# Recognition of a bacterial immunity protein by a nanobody

The target is immunity protein 27 of a bacterial polymorphic toxin system.

Target sequence: MQLTPEETQLIGAWLYTNAKLQADANAQRIEWLLDHQLRYVARDESGWLRLYQDPADGRYWELSFPQGHLQGGGPPALTRLEREEAIRRYGLVC

Starting nanobody, numbered sequentially along the chain: QVQLVESGGGLVQAGGSLRLSCAASGSSYRGGPMGWYRQAPGKQRELVAAISSAGNARYADSVKGRFTLSRDNAKNTVYLQMNSLKPEDTAVYYCNVLVALGYWGQGTQVTVSS

All structures and binding effects described here come from computation, and none has been measured.

## CDR2 and the target loop around W48

The first step combines S52→T and R58→N in CDR2 with L101→T in CDR3, and predicted binding is diminished. T52 behaves like the serine, hydrogen-bonding to the backbone of target S46. However, N58 leaves target W48 for G72, and T101 keeps target W14 but loses L21. Both side chains are shorter than those they replace, so reduced coverage of hydrophobic surface may be the cost.

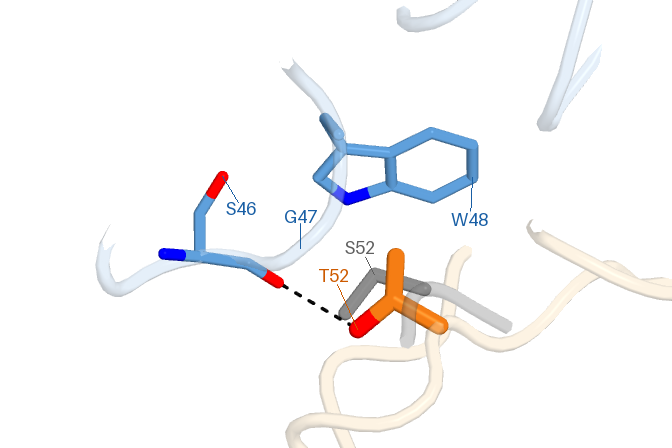
S52→T beside target S46, G47 and W48, with the old side chain in gray, the new one in orange and target residues in blue. Only one of the repeated predictions is pictured each time, with dashes for its possible hydrogen bonds; the text follows the consensus of the predictions, so the two can differ.

In the variant with Y29→W and P33→T in CDR1 and R58→F, modelled binding is far weaker than in the starting design. Originally Y29 lies against target E31 and L34, P33 against W48 and F65, and R58 against W48. The variant has no reliable placement on the target, so its contacts cannot explain the loss.

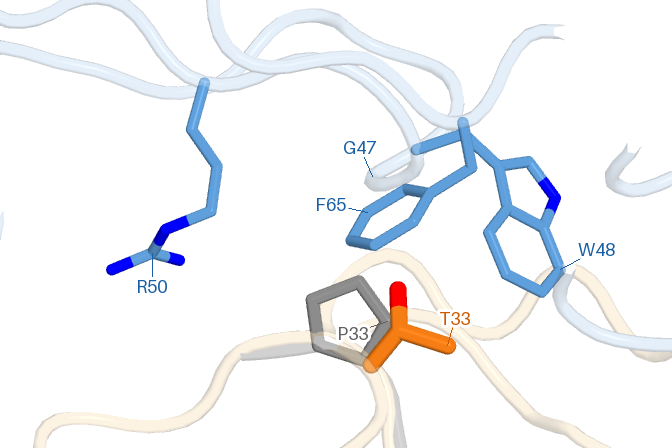
P33→T, laid onto the earlier design's pose, with target G47, W48, R50 and F65.

The pair S53→Y and R58→Y is predicted to make a much worse binder. S53 forms hydrogen bonds with target R43, G47 and R50, of which the tyrosine retains only the backbone-to-backbone bond with G47, while resting against R43. Y58 moves from target W48 to Q71. A large ring at 53 may suit this close polar network poorly.

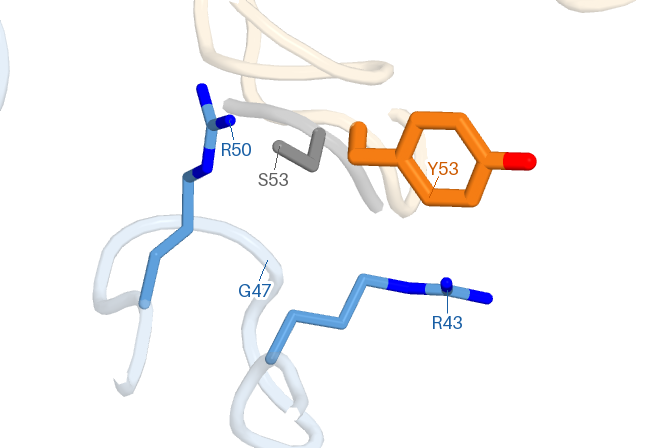
S53→Y with target R43, G47 and R50.

Introduce A54→V in CDR2 and L101→I in CDR3, and the prediction is an improvement in binding. Where alanine only grazes the target, valine settles against R43, S46 and G47. Isoleucine keeps target W14 and L21 and adds Q22. These modest gains in packing appear to outweigh the loss of binder S53's bonds to target R43 and R50. Both mutations are carried forward in what is now the best design so far.

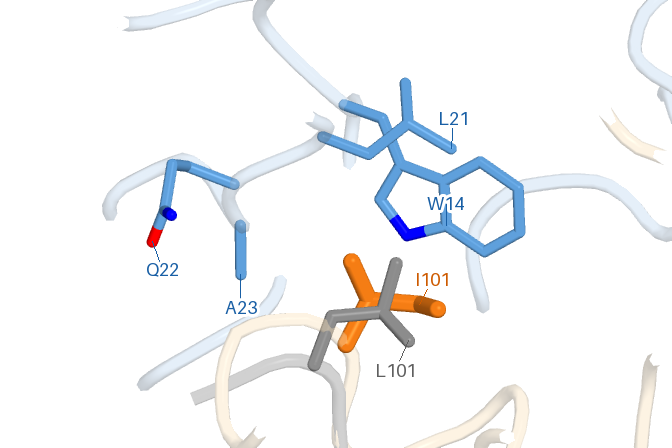
L101→I with target W14, L21, Q22 and A23.

With P33→S and R58→G, predicted binding is greatly diminished, and no trustworthy pose emerges. Both original residues touch target W48, and the replacements offer little carbon surface to a tryptophan. They may also loosen the binder's backbone, though neither explanation can be checked without a pose.

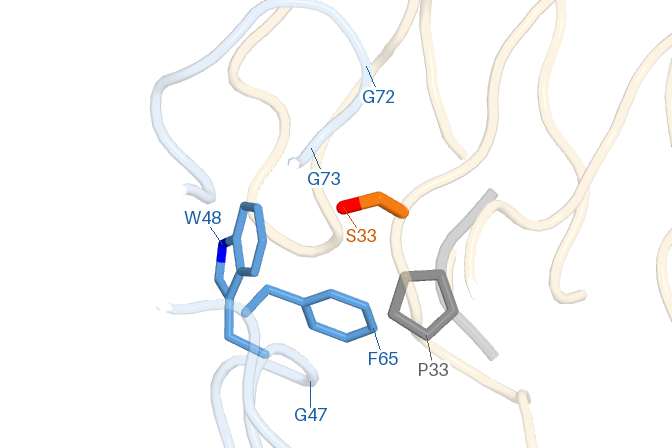
P33→S with target G47, W48, F65, G72 and G73.

In the P33→I, R58→K variant, the computed association is far weaker than in the best design so far, even though the chemistry looks conservative. I33 still meets target W48 and F65, and K58 meets W48 and adds G72. The contacts do not account for the drop. Proline's rigid ring or arginine's flat guanidinium group may supply a fit that the substitutes lack.

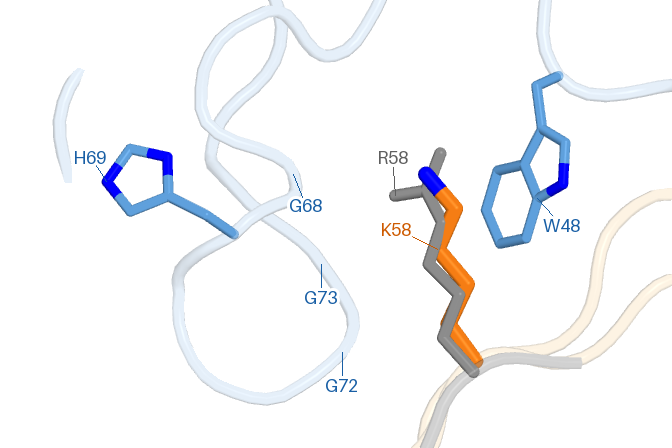
R58→K with target W48, G68, H69, G72 and G73.

## The loops facing the target's helix and strands

The mutations R30→N in CDR1 and V54→L are predicted to give a worse binder. In the best design so far, R30 forms a salt bridge with target D35, lies along L34 and D35, and hydrogen-bonds to the L34 backbone. Asparagine, short and uncharged, keeps only a backbone bond to target R50. L54 adds target E45 to valine's contacts, which apparently does not compensate.

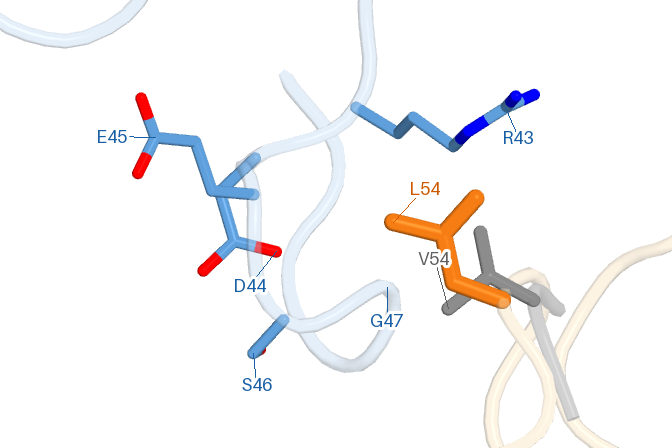
V54→L with target R43, D44, E45, S46 and G47.

Introduce L98→F and V99→S in CDR3, and the model gives a decline in binding. F98 retains target F65 and G73, gives up W14, and reaches W48 and G68. S99 loses valine's hydrophobic contacts with target L34 and L63. The binder also shifts, taking its P33 off target F65. A bulky ring and a hydroxyl may each fit this greasy patch poorly.

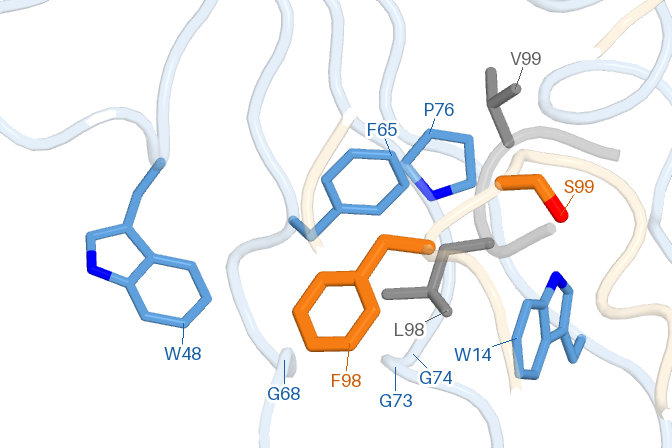
L98→F and V99→S with target W14, W48, F65, G68, G73, G74 and P76.

With S27→A in CDR1 and S52→D, predicted binding falls sharply. Alanine cannot make S27's hydrogen bond to target D35. D52 stays against target G47 and W48 but loses the bond to the S46 backbone, and neighbouring S53 loses its bonds to target G47. A carboxylate normally cannot donate a hydrogen bond, so it probably makes a poor partner for this stretch of backbone.

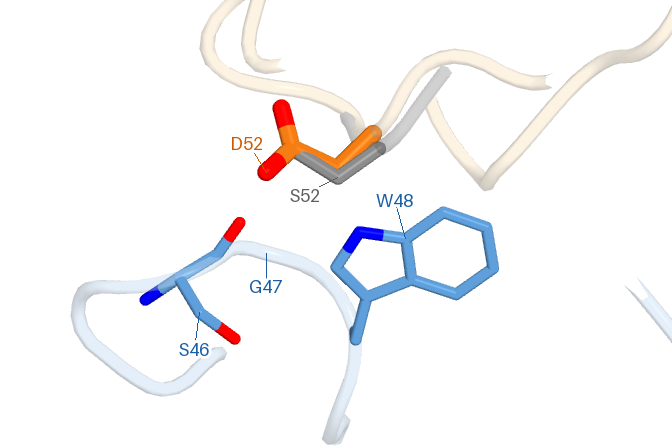
S52→D with target S46, G47 and W48.

In the variant joining R58→Q to the CDR3 mutations G102→K and Y103→N, modelled binding is weaker than in the best design so far. Q58 remains on target W48. Glycine 102 only brushes target L21 and Q22, whereas lysine lies against E31, though without a salt bridge. N103 loses tyrosine's contact with that same glutamate. These exchanges point to no single cause.

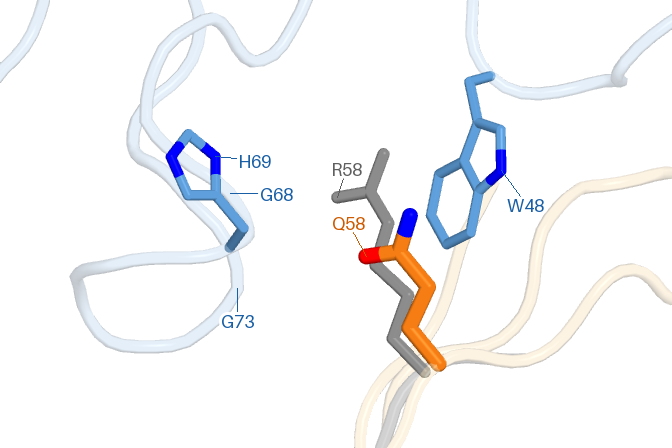
R58→Q with target W48, G68, H69 and G73.

The pair S53→N and G102→N is predicted to be a roughly neutral change and is not kept. N53 surrenders serine's bonds to target G47, while N102 gains one to the backbone of target A23. Binder N56 also switches its hydrogen bonding from target S46 to W48. Losses and gains plausibly cancel.

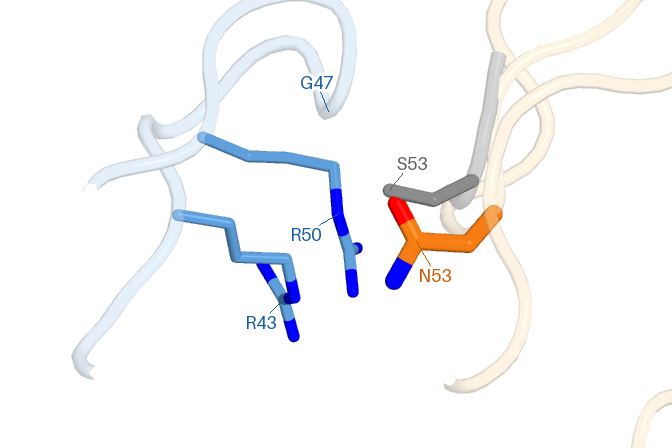
S53→N with target R43, G47 and R50.

Introduce P33→L and S52→N, and the computed result is a steep decline in binding. Locally little seems amiss: L33 touches target W48 and F65, and N52 bonds to the backbones of S46 and G47. Nearby, however, binder R30 and G31 lose their backbone bonds to target R50, and S53 loses its backbone pairing with G47. The larger side chains may prop the surfaces apart.

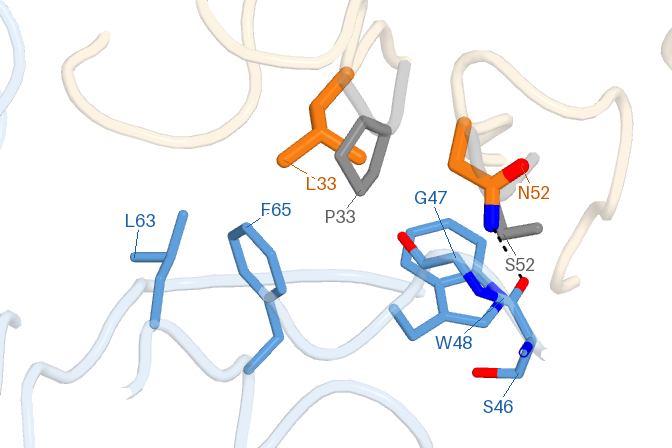
S52→N and P33→L with target S46, G47, W48, L63 and F65.

With R30→S and the reversion I101→L, predicted binding is diminished. Serine holds none of arginine's contacts, including the salt bridge to target D35, and leucine gives up target Q22. Either could contribute, although both shortenings of R30 so far accompany a loss.

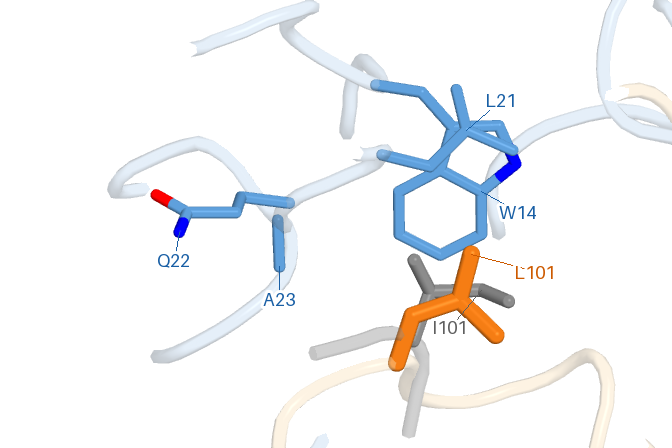
I101→L with target W14, L21, Q22 and A23.

In the variant carrying I51→F in CDR2 and L98→R, modelled binding is far weaker than in the best design so far, with no dependable pose. I51 scarcely reaches target W48, so a ring there may act mainly on the nanobody's own structure. L98 sits among target W14, F65 and G73, where a positive charge would probably be costly to bury.

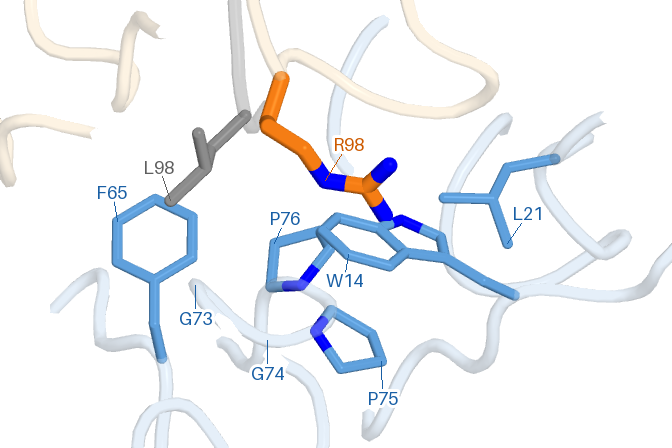
L98→R, laid onto the earlier design's pose, with target W14, L21, F65, G73, G74, P75 and P76.

The mutations G32→I in CDR1 and V99→A and G102→S in CDR3 are predicted to make a better binder. I32 packs against target R50, which glycine hardly reaches, and against L63. A99 lets go of target L34 but lies against L63, F65 and P76. S102 adds a hydrogen bond to target E31. The smaller residue at 99 may leave room for isoleucine, since both approach target L63, but no mutation is tested alone. All three enter the best design so far.

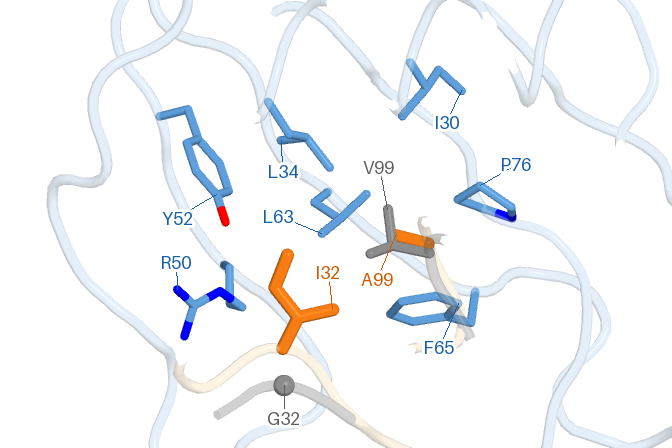
V99→A and G32→I with target I30, L34, R50, Y52, L63, F65 and P76.

## The contacts around target E31 and D35

Introduce Y29→W and R30→D, and there is no appreciable shift in predicted binding, so neither is adopted at this step. W29 covers target E31, L34 and D35 as tyrosine does, without the hydrogen bond to the E31 backbone. The charge reversal at 30 may be tolerated because R30 now binds target R50 through its backbone and no longer bridges to D35. Aspartate preserves that backbone bond.

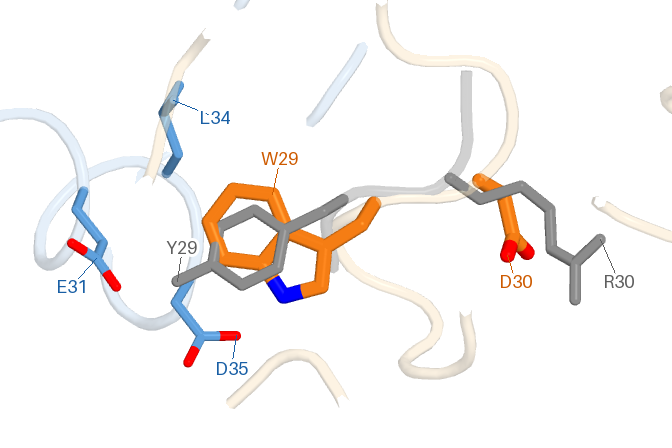
Y29→W and R30→D with target E31, L34 and D35.

With Y29→W and S53→G, predicted binding is enhanced. W29 rests on target L34 and D35, leaving E31, and binder S28 gains a bond to the D35 backbone. G53 loses serine's side-chain bond to target G47, but keeps the backbone pairing and adds a backbone bond to target R43. The previous step suggests that glycine contributes, perhaps by letting CDR2 approach closely, although R30→D could have masked a benefit from tryptophan. Both mutations join the best design so far.

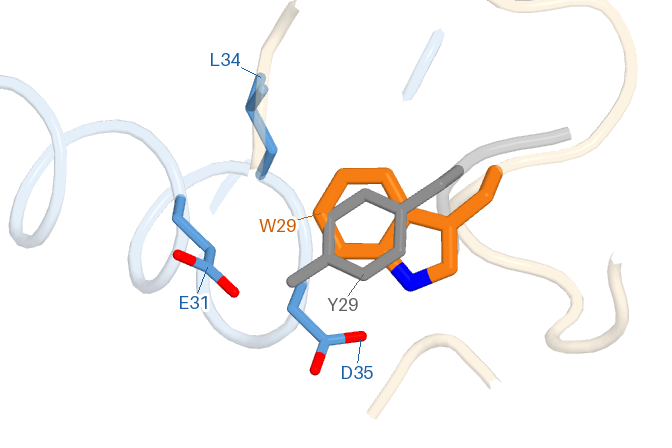
Y29→W with target E31, L34 and D35.

In the variant with A50→Y in CDR2, S102→Y and Y103→R, the computed association is far weaker than in the best design so far. Y50 adds target G72 to alanine's contact with W48. Y102 keeps a hydrogen bond to target E31 and spreads over W14, Q22 and A23, while R103 turns a glancing contact with E31 into a salt bridge. Yet binder S28 is drawn off target D35 toward other partners, and position 102 loses its backbone bond to E31. The added bulk may buy new contacts at the expense of overall fit.

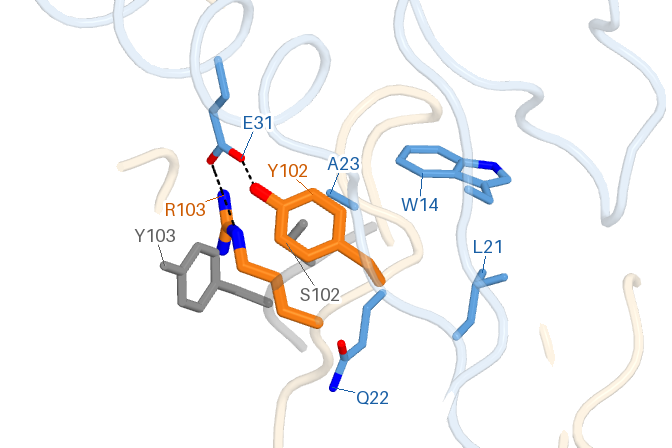
S102→Y and Y103→R, with the old binder laid onto the new pose, beside target W14, L21, Q22, A23 and E31.

The pair A50→M and L98→W is predicted to make a much worse binder. M50 still touches target W48, while W98 keeps F65 and trades G73 for W48 and G68. The binder shifts, and its Q1 and S28 lose hydrogen bonds to target D35. As with F98, a large ring at the centre of the interface may displace contacts farther out.

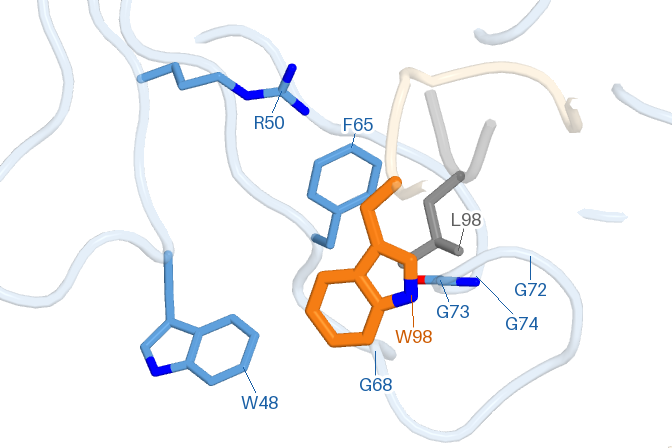
L98→W with target W48, R50, F65, G68, G72, G73 and G74.

## What the target asks of a binder

The best design overall carries Y29→W, G32→I, S53→G, A54→V, V99→A, L101→I and G102→S. It is predicted to bind far better than the starting nanobody, with a confidently modelled interface.

Its sequence: QVQLVESGGGLVQAGGSLRLSCAASGSSWRGIPMGWYRQAPGKQRELVAAISGVGNARYADSVKGRFTLSRDNAKNTVYLQMNSLKPEDTAVYYCNVLAAISYWGQGTQVTVSS

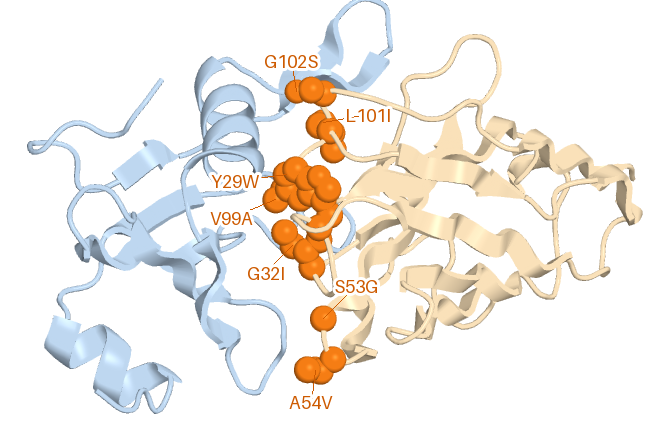
The whole final complex, with the target in pale blue, the binder in pale orange and side chains that differ from the start as orange spheres.

The predictions favor compact hydrophobic side chains over the target's nonpolar surface. Binder P33 and A50 meet target W48, L98 and A99 meet F65, I32 reaches L63, and I101 covers W14 and L21. Binder R58 also lies on target W48 and W29 on L34. Every variant replacing P33, A50, R58 or L98 is predicted to bind worse, although always in company with other mutations.

Along target R43, S46 and G47, the predictions favor a close approach by CDR2, with a small hydrogen-bond donor at 52, glycine at 53 and valine at 54. On the target's helix, the hydroxyls of binder S28 and S102 engage D35 and E31. The CDR1 backbone holds target R50, while framework Q39 and R45 bond to target A19, anchors that no step mutates.

The modelled results argue against bulky residues at 50, 53 and 98, against charge at 52 or 98, and against a polar residue at 99. Added contacts, even a salt bridge, appear to help only when the binder keeps its seat and its existing hydrogen-bond network stays largely intact.